Scientist: This site mixes exposed strand backbone and small polar side chains with proline and aromatic rings, so a partner faces both hydrogen-bonding groups and greasy surface. It belongs to the cyanophage baseplate Pam3 plug gp18 domain-containing protein, and the partner is a 76-residue minibinder.

The target sequence is MATTFYEVPLSGAPQTFSASINGTTYNLRFTYQNVDQGGWVLDIADASGNAIVQGIPLVTGADLLAQYGYLGLGAGLFVTTDGDPDAVPTFDNLGTTSHLYVAITT

The starting binder is QKRKRGFRLVFPGNLKDLSKEDAEEIRAFFKERGIDLGDNPEEWEFDEDGEYLTAEEIAEIPPRLRRYIEIVIPPQ

Backbone model:
């Protein structure tokens, strides 16, 4: 059993794109909440645009999908920030010095 | 020998909403990187070994156009 981490290519702008994860297509939407305890937020929808999970904050230190195993996505999501493992992504550093990974166990 | 690293891209097969302006931007993006998609978006497909892009290259796609490109994870 091995876990491999695949970086999701992102940039410092709100964006939406599709990802095929283990052969199933999901729509990923990234938005930034510019408020006091705000930050980058991820919404996940199926290929038809029906919401699966909304409002996932991009934070470090844990699998973002840990409580969503019942949805059967078959992958974990992890965020890192270069140089500071406790720092969450900022608006400007998403995709450059902060990173999102899809973790797939085979 | 060193292995290529990157993400395999596909077009999601639903390009009917692609405007002429957006199609031209997408074509220009790939042409700057040596990939000539051609004039007709209905015929666009990625074939062969040359279709992998790095995370950094994919992040350069204008964010509003990212919705027309599907990223395959894991890359095959």

Colleague: All structures and binding changes here are computed, not measured. In the starting model, the binder's strand pairs with the target's around Ser18 and Ser20, while binder helices rest against target Pro9 and Ala13. Each candidate is compared with the reference, the best design so far.

Scientist: Is I73V with P74N neutral for predicted binding?

Colleague: No, it's detrimental. Binder Ile73, in the strand, lies against target Tyr6 and Val102, and Pro74, in the following loop, against Tyr6 and Ile104. The candidate cannot be placed reliably; a shorter side chain and a polar neighbour may cover that nonpolar patch less well.

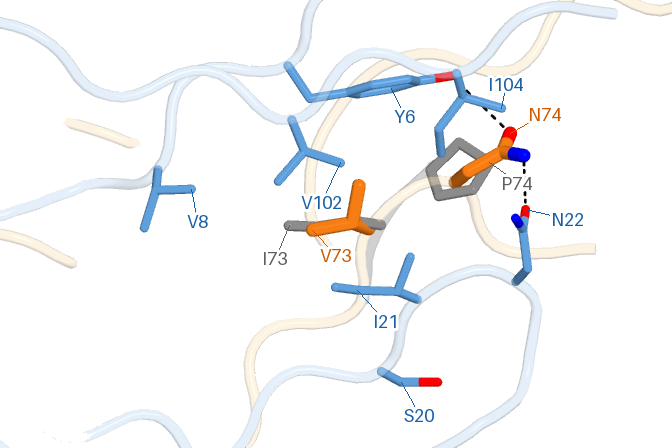
I73V and P74N near target Tyr6, Val102 and Ile104, with old side chains gray, new ones orange and target residues blue. The close-ups each come from a single predicted structure, whose polar contacts are dashed; only those that persist from model to model count as bonds in the text.

Scientist: Which direction does predicted binding move with E42S and I61L?

Colleague: Upward, so this becomes the reference. Neither loop position holds a steady target contact, before or after. Binder Ile71 trades target Phe17 for Ala19, but the contacts don't explain the gain.

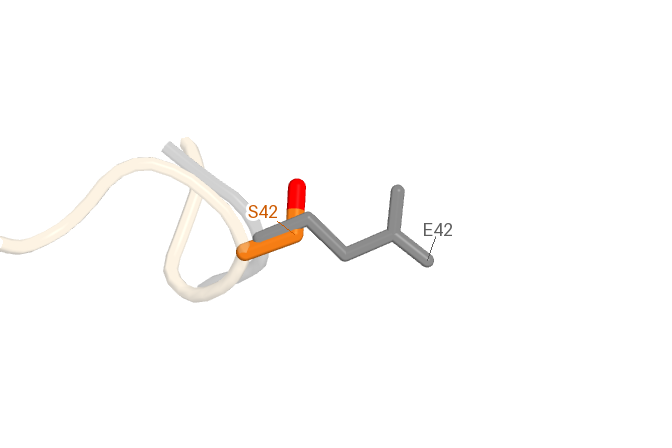
E42S, with no target residue near enough to draw.

Scientist: Can E70P be regarded as beneficial in the model?

Colleague: No, it is strongly detrimental, with no dependable placement. Binder Glu70 lies along target Ser18 and Ala19 and hydrogen-bonds to Thr25. Proline cannot make that side-chain bond and probably distorts the strand.

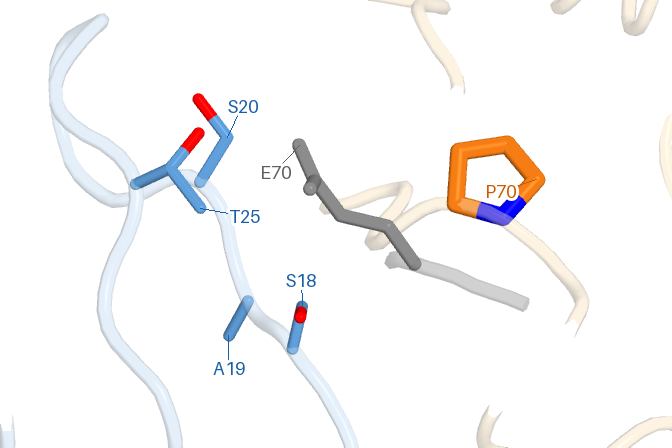
E70P laid onto the earlier pose, near target Ser18, Ala19 and Thr25.

Scientist: Is it true that the I73L, P74L candidate is predicted to bind more poorly than the reference?

Colleague: Yes, far more poorly, and its position is uncertain. Both leucines are nonpolar, so greasiness alone seems insufficient beside target Tyr6. Isoleucine's strand-friendly branching or proline's rigidity may matter.

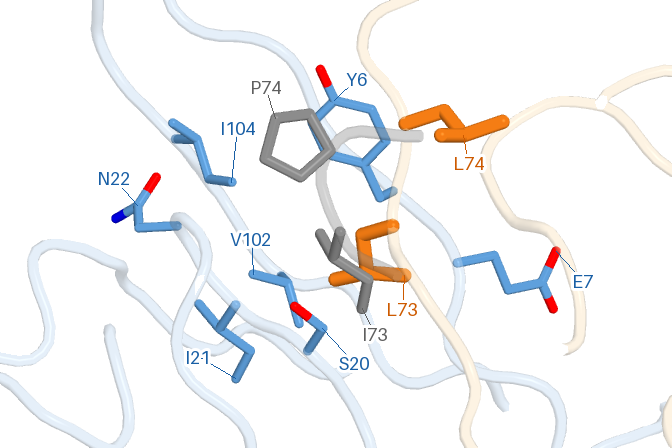
I73L and P74L near target Tyr6, Val102 and Ile104.

Scientist: Do R66N and I71L leave predicted binding unchanged?

Colleague: No, it drops sharply, and no trustworthy complex emerges. Binder Arg66, in a helix, contacts target Pro9 and Phe17 and hydrogen-bonds to Gln15 and the Pro9 backbone. Binder Ile71 meets Pro9 and Ala19 from the strand. Asparagine's shorter reach or leucine's different shape could be responsible.

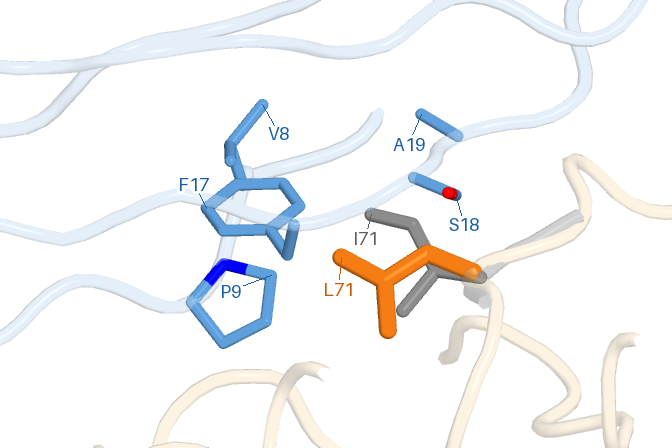
I71L near target Val8, Pro9 and Ala19.

Scientist: Where do I69V and E70Y take predicted binding?

Colleague: Steeply downward, leaving the docking unresolved. Binder Ile69, in a loop, only grazes target Phe17 and Ser18. Replacing Glu70's carboxylate beside target Thr25 with a bulky ring is the likelier cause, though the swaps aren't separated.

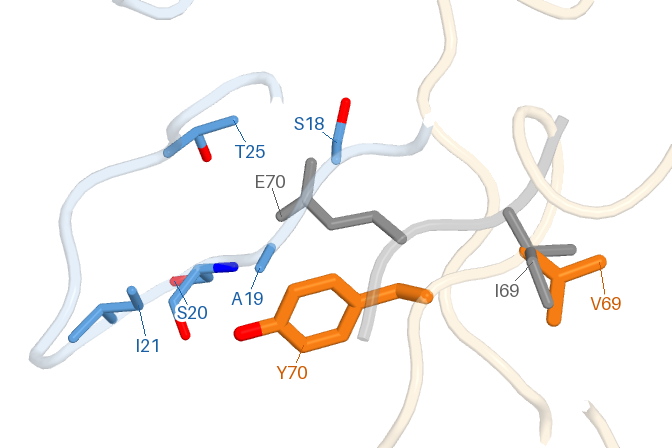
E70Y and I69V laid onto the earlier pose, near target Ser18, Ala19 and Thr25.

Scientist: Are I71V and I73E expected to help engage the target?

Colleague: No, they hurt greatly, and the model finds no convincing fit. Both binder isoleucines hydrogen-bond to the target strand through their backbones. Valine offers target Pro9 less surface, and glutamate would bring charge against Tyr6 and Val102, plausibly a costly burial.

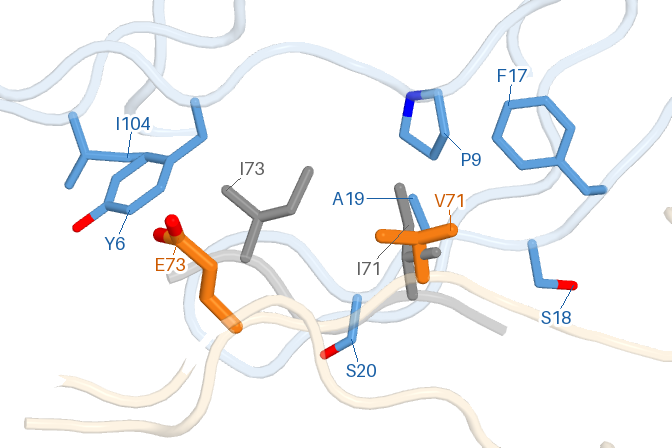
I73E and I71V laid onto the earlier pose, near target Tyr6, Pro9 and Ala19.

Scientist: Is the A55S, I71F candidate a poorer predicted binder than the reference?

Colleague: Yes, much poorer, with no reliable arrangement. Binder Ala55, in a helix, touches target Glu7 and Pro9, and Ile71 also meets Pro9. A hydroxyl on one side or a large ring on the other could spoil that fit.

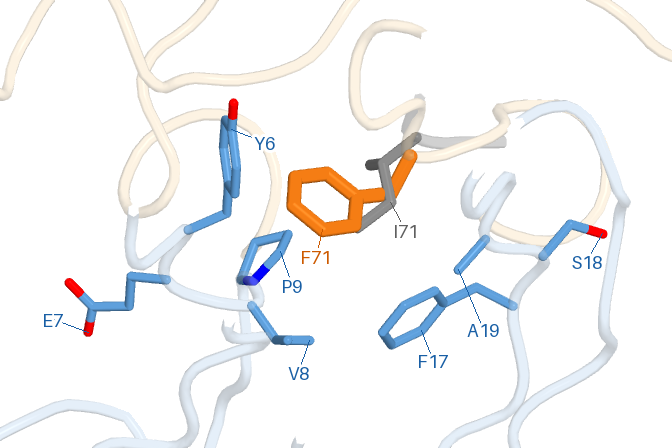
I71F near target Val8, Pro9 and Phe17.

Scientist: Is P12F with R67F a neutral change in the model?

Colleague: No, it's very detrimental, and the binding mode becomes unclear. Binder Pro12, in a loop, skims target Ser18, while helical Arg67 skims Thr16 and Phe17. With little contact to lose, crowding or a disturbed fold seems possible.

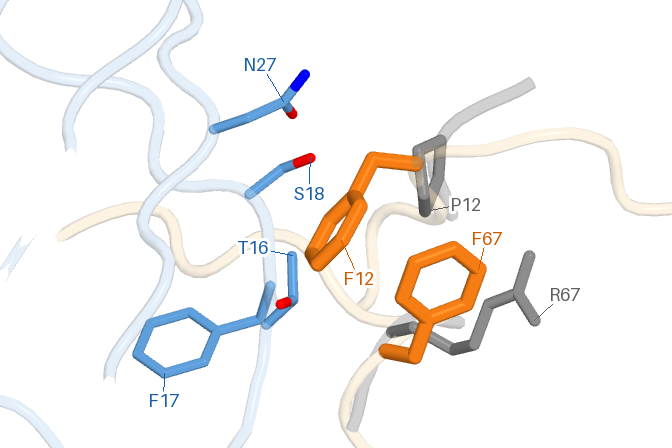
P12F and R67F laid onto the earlier pose, near target Thr16, Phe17 and Ser18.

Scientist: Which way does computed binding go with R67L and V72N?

Colleague: Downward. Binder Leu67 settles against target Thr16, but strand residue 72, now asparagine, nearly loses Val72's contact with target Ser20. Asparagine also suits strands less well, which may outweigh the new contact.

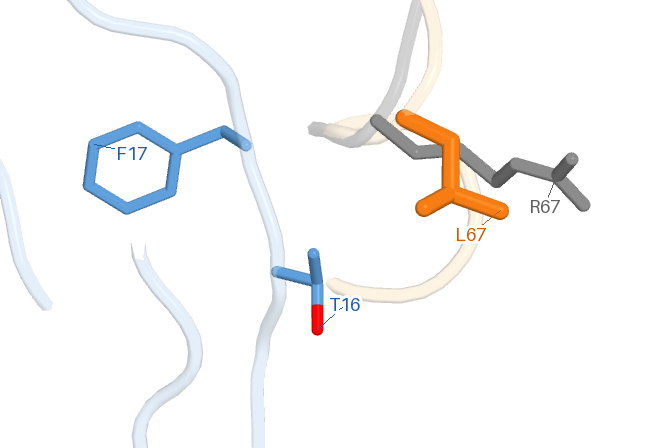
R67L near target Thr16 and Phe17.

Scientist: Does I71Y count as beneficial for predicted binding?

Colleague: No, it is detrimental. Binder Tyr71 keeps the backbone bonds to target Ser18 and Ser20 and the Pro9 contact, but exchanges Ala19 for Val8. Binder Glu70 also gains contact with Ser20. With strand pairing intact, the ring presumably fits less well than isoleucine.

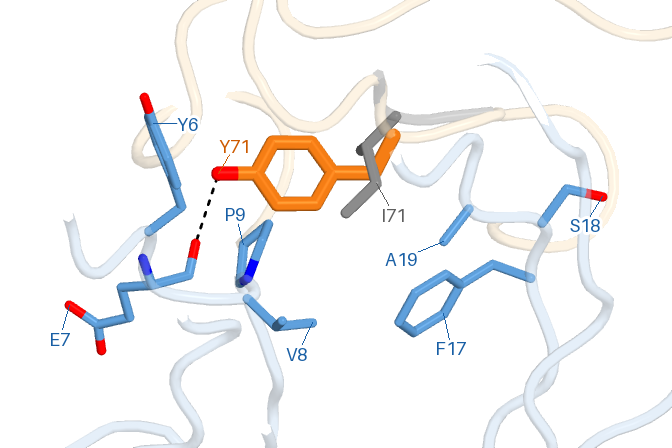
I71Y near target Val8, Pro9 and Ala19.

Scientist: Am I to expect weaker binding from R67P than from the reference?

Colleague: No, it is predicted to bind more strongly, and becomes the reference. Binder Pro67 only brushes target Thr16 and Phe17, as arginine does, and Ile71 even loses its backbone bond to target Ser18. The contacts offer no explanation; proline may stiffen the helical stretch before the strand.

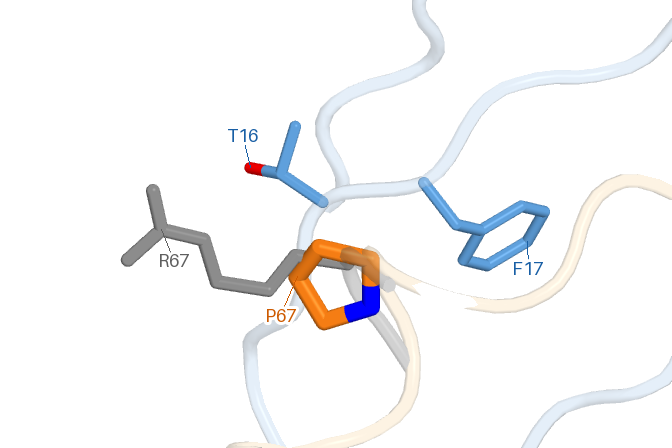
R67P near target Thr16 and Phe17.

Scientist: Are A59M and I73H neutral as far as modelled binding goes?

Colleague: No, they're severely detrimental, and the placement is doubtful. Binder Ala59, in a helix, just reaches target Pro9, Leu10 and Ser11, where methionine might crowd. Histidine would put a polar ring where Ile73 nestles among target Tyr6, Val102 and Ile104.

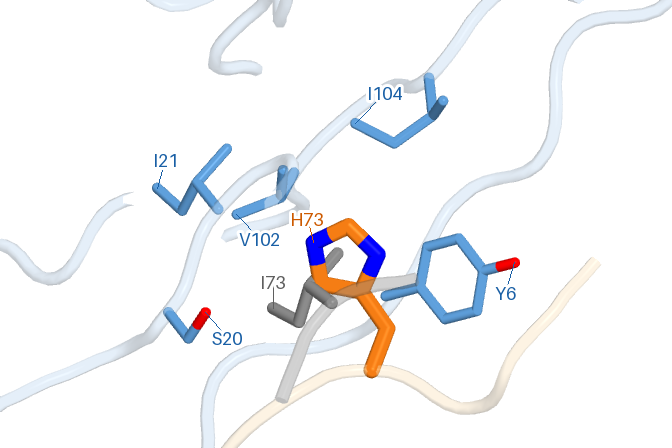
I73H laid onto the earlier pose, near target Tyr6, Val102 and Ile104.

Scientist: In which direction do F7L and L15I shift predicted binding?

Colleague: Upward, giving a new reference. Binder Leu7, in a loop, retains phenylalanine's contact with target Pro9, and binder Ala59 now rests on Pro9 too. Helical position 15 has no lasting target contact either way. The smaller residue 7 may allow closer seating, but neither swap can take sole credit.

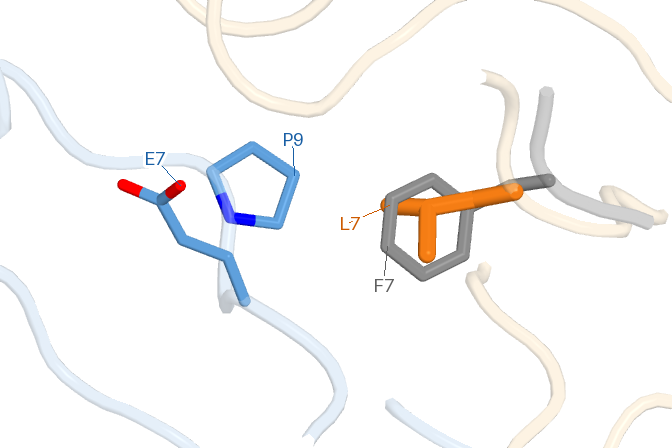
F7L near target Glu7 and Pro9.

Scientist: Can L7I with R66M be called beneficial in the predictions?

Colleague: No, it is detrimental. Binder Ile7 still meets target Pro9, but Met66 keeps only Phe17 of Arg66's contacts with Pro9 and Phe17. Binder Glu70 also loses a hydrogen bond to target Ser18. Arginine's length may help it span those rings.

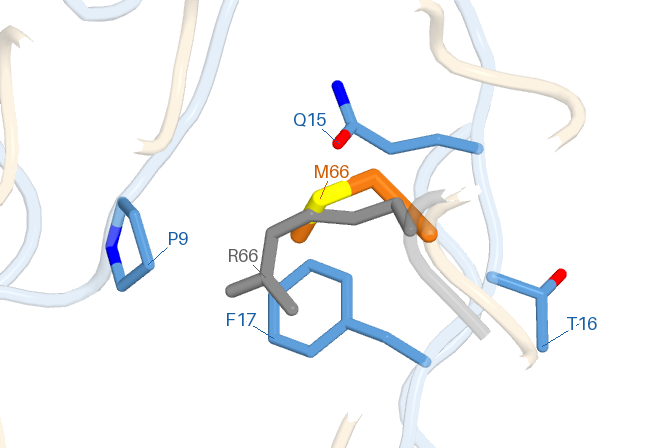
R66M near target Pro9, Gln15 and Phe17.

Scientist: Is it true that G6L is predicted to weaken binding?

Colleague: Yes. This binder loop position makes no steady target contact with either residue, yet binder Glu70 loses its hydrogen bond to target Thr25. Glycine may permit a backbone shape that leucine resists.

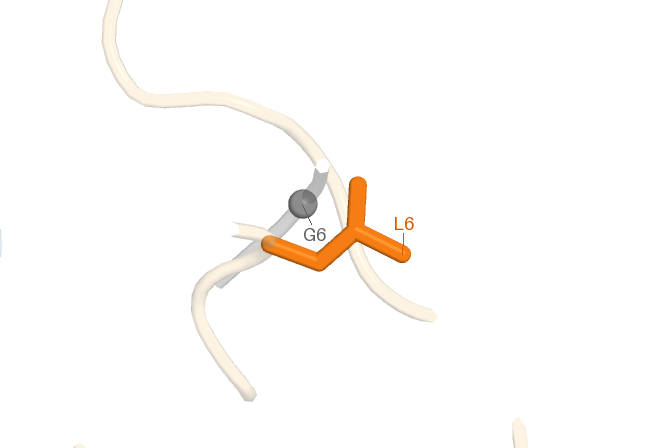
G6L, with no target residue near enough to draw.

Scientist: Is K2R with L53M neutral for computed binding?

Colleague: No, it's heavily detrimental. Both loop positions remain without persistent target contact. Binder Ile71 moves from target Ala19 to Phe17, and binder Pro74 leaves Asn22. That suggests altered seating, but doesn't explain so large a loss.

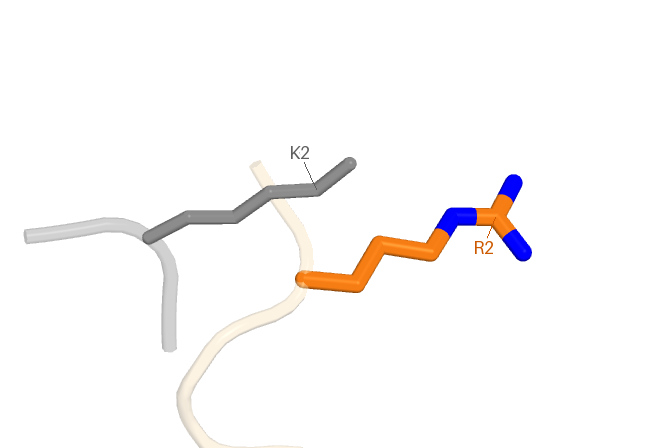
K2R, with the old binder laid onto the new pose and no target residue near enough to draw.

Scientist: Which design comes out best overall?

Colleague: The one carrying F7L, L15I, E42S, I61L and R67P. It is predicted to bind far better than the start, and its interface is modelled with confidence.

Its sequence is QKRKRGLRLVFPGNIKDLSKEDAEEIRAFFKERGIDLGDNPSEWEFDEDGEYLTAEEIAELPPRLRPYIEIVIPPQ

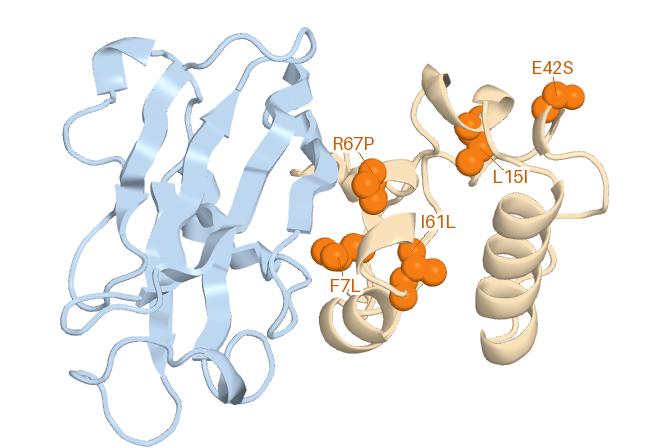
The final complex, with the target pale blue, the binder pale orange and side chains that differ from the start as orange spheres.

Scientist: What does this target want from a binder?

Colleague: The predictions favor a strand whose backbone pairs with target Ser20 and Asn22. On the binder, they favor Glu70 for hydrogen bonds to target Ser18 and Thr25, Ile71 against Pro9 and Ala19, and Val72 beside Ser20. Binder Ile73 and Pro74 cover the nonpolar patch of target Tyr6, Val102 and Ile104, with Pro75 also on Tyr6.

They also favor surrounding target Pro9 with aliphatic binder side chains, namely Leu7, Ala55, Ile58 and Ala59, plus long Arg66 reaching to target Phe17. Binder Pro63 rests on target Ala13, and proline suits position 67.

They disfavor proline at binder position 70 and tyrosine at 71. Every candidate replacing Ile73 also falls behind, even with a similar residue, though always alongside another swap. Positions away from the target need care too, since changes there move predicted binding in both directions.